Designing a minibinder for Roseburia GuaA

The target is the guanosine monophosphate synthetase GuaA from Roseburia, possibly just one domain of it.

Target sequence: MLKLEYILIGKLPKTERDMLLENLRTERECGRNVLEWDSAKKHIQEGALAEKAILVSEDAKELSEAQRIGMAALCYLMPEDGRTQREETAGEMEVTSPADMYAEGMEEIDGSFLQHVYERHHRIPWIILKTPRCIVKEFSMEYLDALFELYAGKGMTDYMEPLYPYEEEREYQQAYIEQMYRFYGYGMWIVCDRNTGELIGRAGVEHREELGGELELGYAIGVPWQRQGYATEVCSAILTYVKEELMLPSVSCLIEEGNVVSEHLAQKLGFHYCETVQIDGKQMRKYKVAFY

The site includes a target helix spanning E168 to Y184, with nearby loops and strands, and a loop stretch from A90 to P98. The binder has 92 residues and meets this surface through its first two helices and the loop joining them.

Starting binder: MEEVEERVEEFLKSFKRDVEKAKELAKNSPNKKRWKPFLDAMMERYERMVSRLIKFFYKNDKMDYEFVNRILKLIEEIRELLLEFAEEIEEE

Predicted complex (target, then binder):
């Protein structure tokens, strides 16, 4: 079973190294091994330790070695006055120092952050949030057939676009996993039962060209779970996540005229009507919520 | 330095394949507009990558000229693919 077990600390400035060790105190108490890269080298060469580990380092040679042996890696970028977080610095590290992610400043680097980096390396879907009844997580191809079953429910496509033919949808979803989740860190997610893992629906946020690139909330709840408060529960949690974790200023939704159920939900979630717009020949009512 | 050159080249070739794949999927799609967000993301990645590579070459004058020429050719090939992708989406 692929699982992050080892956090390897490479070359870092002394102060930042000490901060990282403090950030990881709880992880050491929870059974994850925090080791020095130099001390762990021999064990790495002799076993499958690489696939269970992540390296944190500022050093390009250490990062290149991690890549060579298939180990997840985070490249640390020292923040400084006068040096900007401009693309110039990040580009040099991204192009010349291989890593799964690049981080500036040590305050955000904790066990949860490293878990996400590890998951990107190993193509493990992120769990985005949990609600009392649901887990919201990234789509994975094991749910493709269940997604088609969900959309086959009577009335599911009355106010939303149907899925495309199976092979086209399969390729679209695979590309979404490979490109969109990795680029943005968010998107259209799936909603699963917290206890059984059964697919209940989908929900998430995506940038919408018709809104000038604004973030749009979208959701679809399967027929067996409708009118049980699932949409409210999940979308409310997603809005909190967008505000607090993504720190984005607002979310919009576009609701086809006549879709009274979705309009009631938007109002319940705190959205306000802004305007009606034409999109592909349809009258869409735009709602928005601003967080700041 | 030779490891860095191999990494850069593999990175660009991988990105080129991603763009080729997305363009072809959009070309065969009954709804080409669904692929616009992919194009937008790829254009942003391309611009960041090219800017960083140019600055890297400027700072490192010991780079092999044949390597630099291969990279510049890959950059141009990717640009052409992105333009074709954009044209495909515009046709709807």
């Amino acid at each position: 079973m692929l699982k992050l077990e080892y956090i390897l600390i490479g070359k870092l400035p002394k102060t930042e190294r000490d901060m990282l060790l403090e950030n990881l105190r709880t992880e050491r108490e929870c059974g994850r091994n925090v080791l020095e890269w130099d001390s762990a080298k021999k064990h790495i060469q002799e076993g499958a330790l690489a696939e269970k580990a992540i390296l944190v380092s500022e050093d390009a040679k250490e990062l290149s070695e991690a890549q060579r042996i298939g180990m997840a890696a985070l490249c640390y970028l020292m923040p400084e006055d006068g040096r900007t977080q401009r693309e110039e610095t990040a580009g040099e590290m991204e192009v010349t120092s291989p890593a799964d992610m690049y981080a500036e400043g040590m305050e955000e680097i904790d066990g949860s952050f490293l878990q996400h980096v590890y998951e990107r390396h190993h193509r493990i879907p992120w769990i985005i949030l949990k609600t009392p009844r649901c887990i919201v997580k990234e789509f994975s191809m094991e749910y493709l057939d269940a997604l088609f079953e969900l959309y086959a429910g009577k009335g599911m496509t009355d106010y939303m676009e149907p899925l495309y033919p199976y092979e086209e949808e399969r390729e679209y979803q695979q590309a979404y996993i490979e490109q969109m989740y990795r680029f943005y860190g968010y998107g259209m997610w799936i909603v699963c039962d917290r206890n059984t893992g059964e697919l209940i629906g989908r929900a998430g946020v995506e940038h919408r060209e018709e809104l000038g690139g604004e973030l749009e909330l979208g959701y679809a709840i399967g027929v067996p779970w409708q009118r049980q408060g699932y949409a409210t529960e999940v979308c409310s949690a997603i809005l909190t996540y967008v505000k607090e974790e993504l720190m984005l200023p607002s979310v919009s939704c576009l609701i086809e005229e006549g879709n009274v159920v979705s309009e009631h939900l938007a109002q319940k979630l705190g959205f306000h009507y802004c305007e009606t717009v034409q999109i592909d020949g349809k009258q869409m009512r735009k709602y928005k919520v601003a967080f700041y | 330095m030779e490891e860095v050159e191999e990494r850069v080249e593999e990175f660009l070739k991988s990105f080129k394949r991603d763009v080729e794949k997305a363009k072809e999927l959009a070309k065969n799609s009954p709804n080409k507009k669904r692929w616009k967000p992919f194009l937008d993301a790829m254009m942003e990645r391309y611009e960041r990558m090219v800017s960083r590579l140019i600055k890297f070459f400027y700072k490192n004058d010991k780079m092999d000229y044949e390597f630099v020429n291969r990279i510049l050719k890959l950059i141009e090939e990717i640009r052409e693919l992105l333009l074709e992708f954009a044209e495909e989406i515009e046709e709807e």

Every structure and binding outcome here is computed, and none has been measured. Each mutant is made from, and compared with, the best design so far, called the parent.

1. What is the expected binding outcome of R34Q with F38L? Prediction: Probably greatly diminished binding. In the parent's helix 2, R34 lies against target Y164 and Y172 and pairs with E169, while F38 nestles among target Y172, A175, Y176, Q179 and M180. The mutant cannot be placed reliably on the target. Losing a positive charge and an aromatic ring could both matter, but their effects are inseparable here.

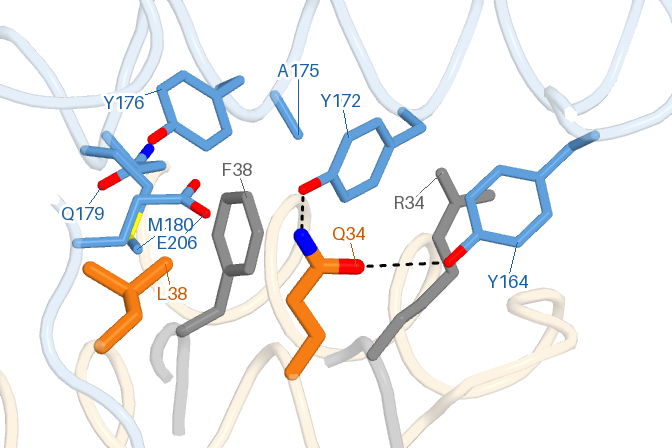
R34Q and F38L near target Y164, Y172 and Y176, with old side chains gray, new ones orange and target residues blue. Dashes in these pictures mark polar contacts in a single prediction; a bond that most other predictions lack is treated as absent in the text.

2. How would K33H change the interaction with the target? Prediction: It would weaken it. K33, in helix 2, only grazes target D280, and histidine makes no lasting contact. Lysine's charge may help near that acid, though so faint a contact explains little.

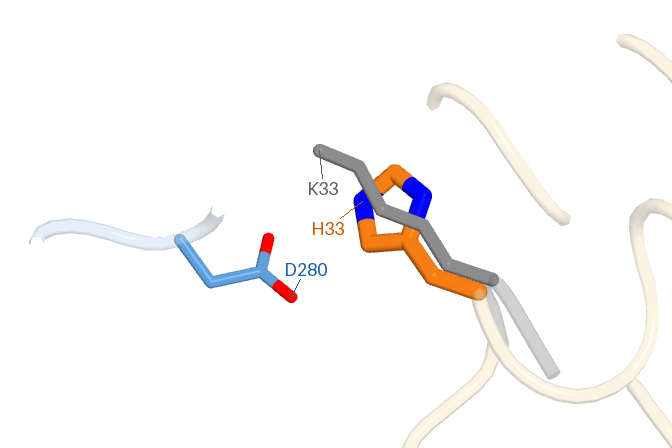
K33H beside target D280.

3. Does the R7N mutant hold on to the target more tightly? Prediction: Seemingly yes. R7, in helix 1, rests on target P98. Asparagine keeps that contact and hydrogen-bonds to target S64 and the backbone of T96; binder E3 also gains a bond to S64. A short amide appears well matched to these polar partners. This mutant becomes the parent.

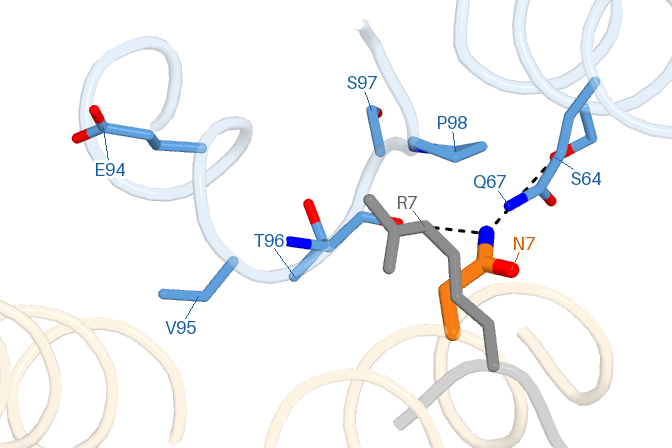
R7N with target S64, T96 and P98.

4. Does the mutant with A41Y and E44A bind more tightly than the parent? Prediction: No; binding is weaker. In helix 2, A41 touches target F183 and Y184. Tyrosine adds M180 and a hydrogen bond to Q179, while position 44 stays against F183. Despite some gains elsewhere, binder M42 and R45 lose their links to target Q179, and binder K36 its salt bridge to target E209. The ring may crowd its neighbors, but neither mutation is tested alone.

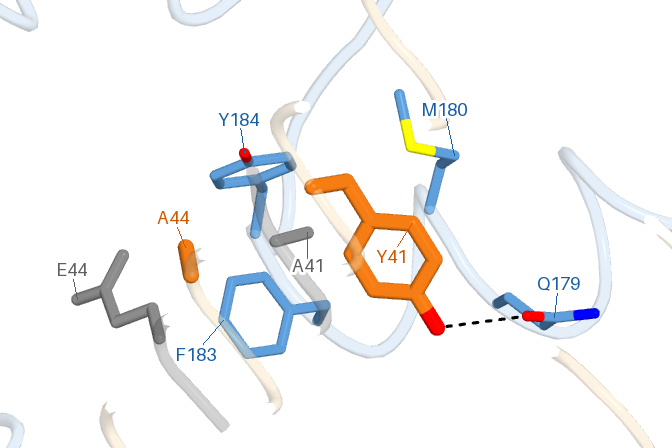
A41Y and E44A facing target Q179, M180, F183 and Y184.

5. If the binder carried K59Y, would its binding get stronger? Prediction: No, it would stay about the same. K59, in helix 2, only brushes target E88, T89 and E92, and tyrosine finds no steady partner. The position seems peripheral, and the parent stays.

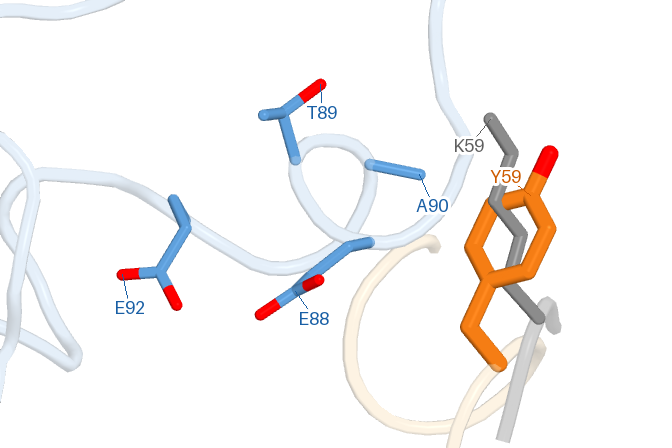
K59Y near target E88, T89 and E92.

6. Does F56Y compromise binding? Prediction: No, binding is intact, at about the parent's level. Either ring at this helix 2 position lies against target E92 and T96. The added hydroxyl makes no hydrogen bond to the target, and a new contact between binder N7 and target T96 brings no evident benefit. F56 stays.

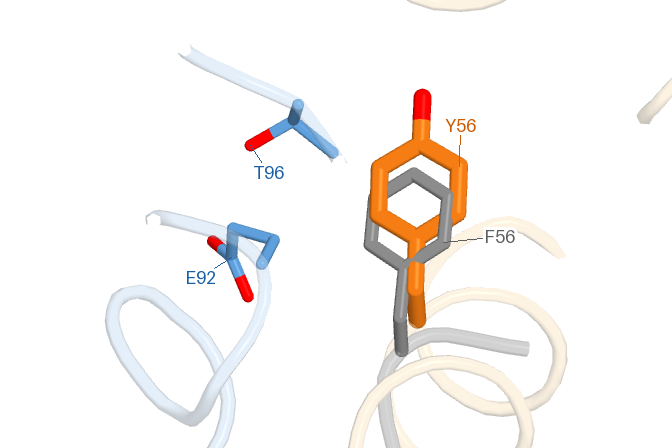
F56Y against target E92 and T96.

7. What binding outcome is expected from V8L with R34Y? Prediction: Probably much diminished binding. In helix 1, leucine adds target V95 to valine's contact with T96. Y34 keeps target Y164 and hydrogen-bonds to E161, but gives up Y172 and the E169 salt bridge. Binder N31 also loses its bond to target Y164. Both mutants lacking R34 fare badly, suggesting that arginine matters, although each carries another mutation.

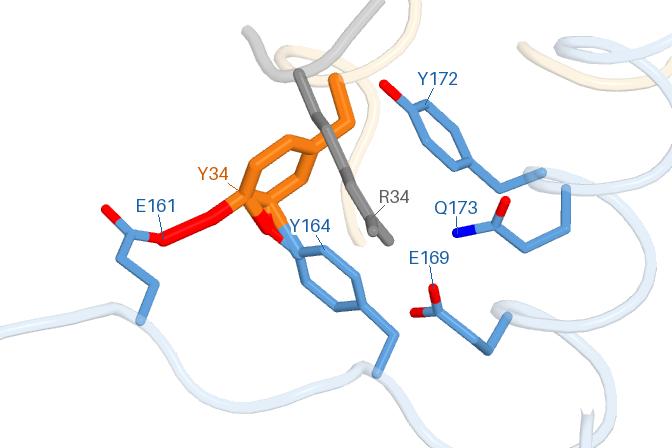
R34Y among target E161, Y164, E169 and Y172.

8. How would L25F change the interaction? Prediction: It would weaken it sharply. Leucine and phenylalanine both sit against target E171 from helix 1, so the contacts do not explain the drop. The larger, rigid ring may simply fit poorly.

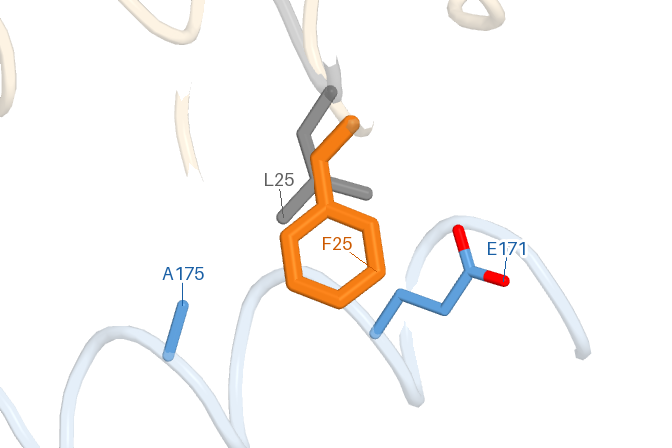
L25F beside target E171 and A175.

9. Does the R45E mutant hold on more tightly? Prediction: Seemingly not; its grip stays similar. R45, in helix 2, hydrogen-bonds to target Q179 and leans on F183. Glutamate drops the bond and scarcely reaches the ring, while binder S29 gains a bond to target E168. The arginine's contacts look dispensable or compensated, but the parent stays.

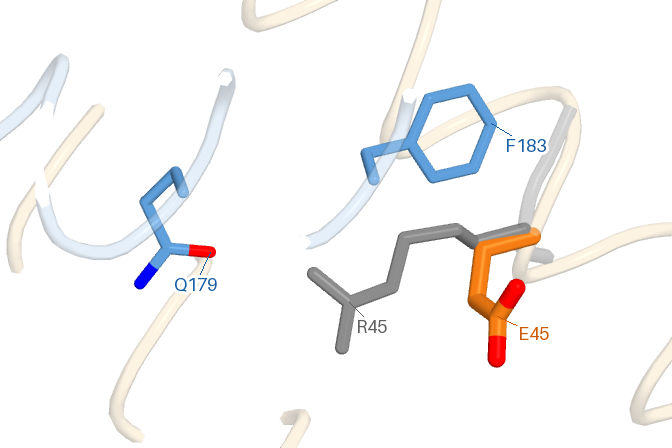
R45E near target Q179 and F183.

10. Does the K21E mutant bind more tightly than the parent? Prediction: No, binding is essentially unchanged. Reversing this helix 1 charge removes a salt bridge to target E178 and leaves no stable contact. Such pairs often add little when exposed to water, which may be the case here. K21 stays.

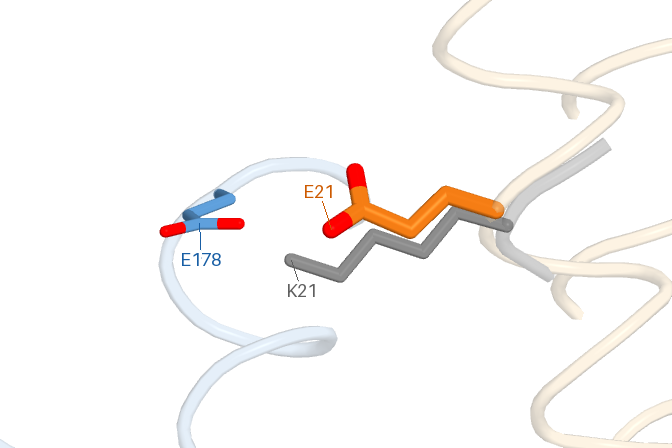
K21E opposite target E178.

11. If the binder carried N31L, would its binding get stronger? Prediction: No, it would weaken instead. N31, in the connecting loop, touches and hydrogen-bonds to target Y164. Leucine still touches it but can bond only through its backbone, and binder R34 now lies near the like-charged target R202. The amide probably helps position this region.

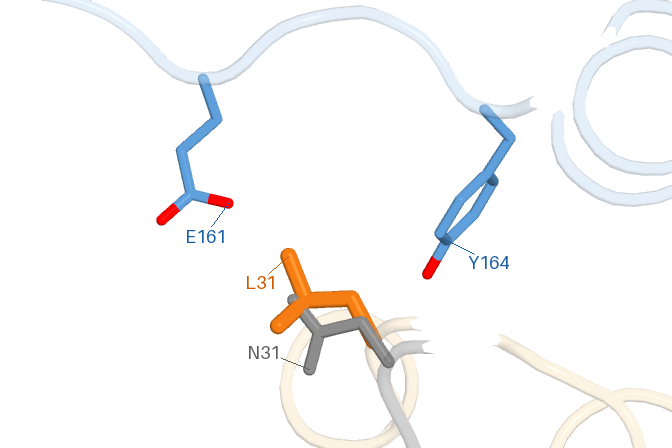
N31L with target E161 and Y164.

12. Does M42H compromise binding? Prediction: It doesn't; it strengthens it. M42, in helix 2, merely rests against target Q179, whereas histidine hydrogen-bonds to it as binder R45 loses its own bond there. Binder D18 trades packing on Q179 for a backbone hydrogen bond, and binder E3 reaches target K61. A polar ring plausibly suits the glutamine's amide better. H42 joins N7 in the new parent.

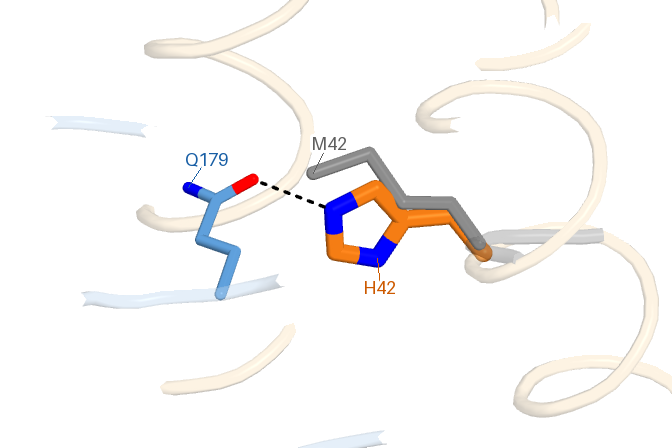
M42H next to target Q179.

13. What is the expected binding outcome of A41L with E44M? Prediction: Probably improved binding. Leucine adds target Q179 to alanine's contacts with M180, F183 and Y184. Methionine keeps target F183 and reaches H207. Binder V8 and F11 gain contacts with target V95 and M93 respectively, though the salt bridge from binder K36 to target E209 goes. Nonpolar side chains likely cover this greasy patch better, but neither mutation can claim the gain alone. Both pass into the new parent.

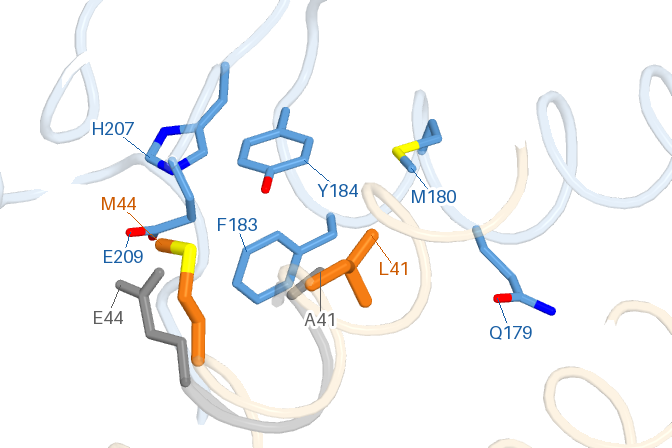
A41L and E44M around target M180, F183, Y184 and H207.

14. How would R48M change the interaction? Prediction: It likely wouldn't change it. R48, in helix 2, hydrogen-bonds to the backbone of target A90 and G91 and lies along M93. Methionine gives up those bonds and settles against target E92, M93 and F183, apparently an even trade. The parent stays.

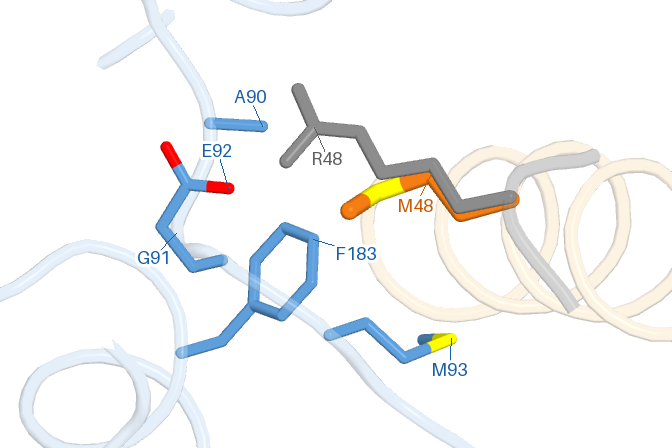
R48M near target A90, G91, E92, M93 and F183.

15. Does the R48E mutant hold on more tightly? Prediction: Seemingly not; its grip stays similar. Glutamate keeps target M93 but forfeits the backbone bonds and approaches the like-charged E92, while binder L53 leaves target V95. With no replacement packing, this result suggests that position 48 is simply tolerant. R48 stays.

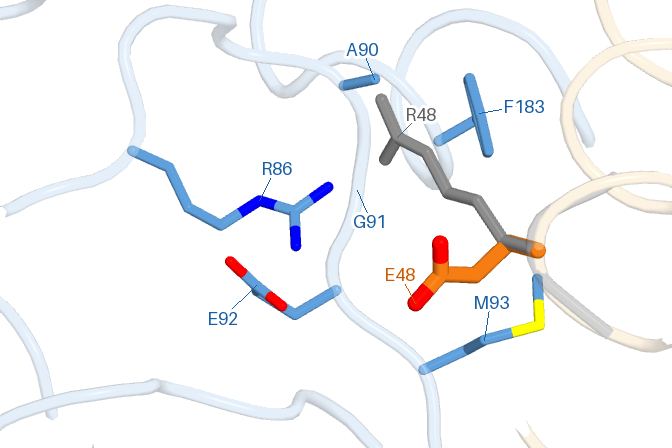
R48E near target A90, G91, E92 and M93.

16. Does the L41W mutant bind more tightly than the parent? Prediction: No; binding is far weaker. Tryptophan keeps target Q179 and F183 but loses M180 and Y184. Binder F11 and R45 come away from target M93, and R45 from F183 too. The ring is probably too bulky for the space leucine fills, consistent with the earlier mutant containing Y41.

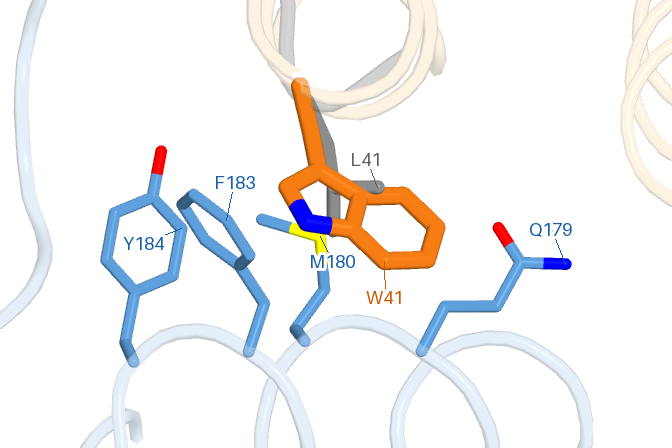
L41W facing target Q179, M180, F183 and Y184.

17. If the binder carried P37L and R52G, would its binding get stronger? Prediction: No, it would weaken severely. In helix 2, P37 only skims target M180 and R208, while R52 pairs with target E94 and rests on V95. The mutant has no dependable modelled position on the target. Glycine removes those side-chain contacts and may loosen the helix, but P37L could also contribute.

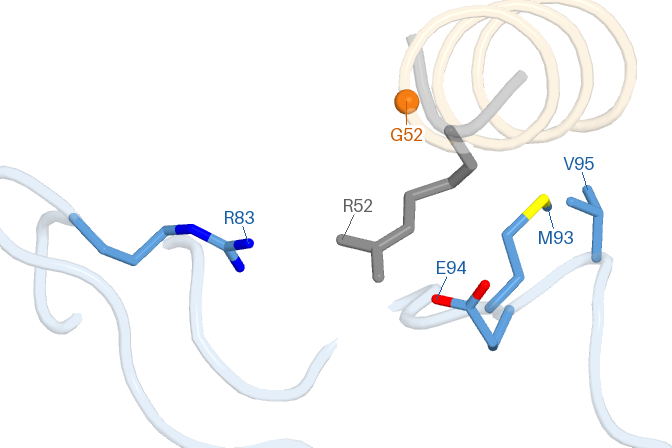
R52G, with the mutant laid onto the parent's pose, near target M93, E94 and V95.

The best design overall is mutant 13, which carries R7N, A41L, M42H and E44M. Its interface is modelled with confidence, and it is predicted to bind far better than the starting binder.

Final binder: MEEVEENVEEFLKSFKRDVEKAKELAKNSPNKKRWKPFLDLHMMRYERMVSRLIKFFYKNDKMDYEFVNRILKLIEEIRELLLEFAEEIEEE

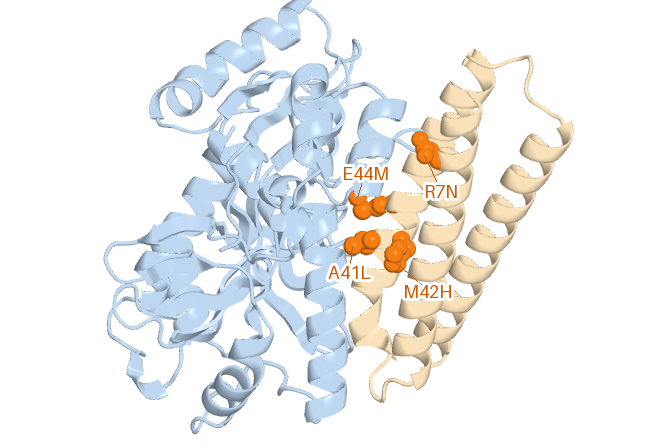
The whole final complex, with the target pale blue, the binder pale orange and side chains that differ from the start as orange spheres.

What does this target want? The predictions favor medium-sized nonpolar side chains at binder positions 41 and 44, leucine and methionine together, over the patch around target F183. They favor well-placed hydrogen bonding from binder N7 to target S64 and T96, from N31 to target Y164, and from H42 to target Q179. They also favor keeping binder L25 and K33 and, on the less certain evidence of paired mutations, aromatic F38 against the target helix and positive R34 and R52 opposite target E169 and E94.

Binder positions 21, 45, 48, 56 and 59 tolerate the substitutions tried, so a modelled salt bridge or hydrogen bond is not always essential. The predictions argue against large rings at 25 and 41, leucine at 31, and the paired changes that remove R34 or R52.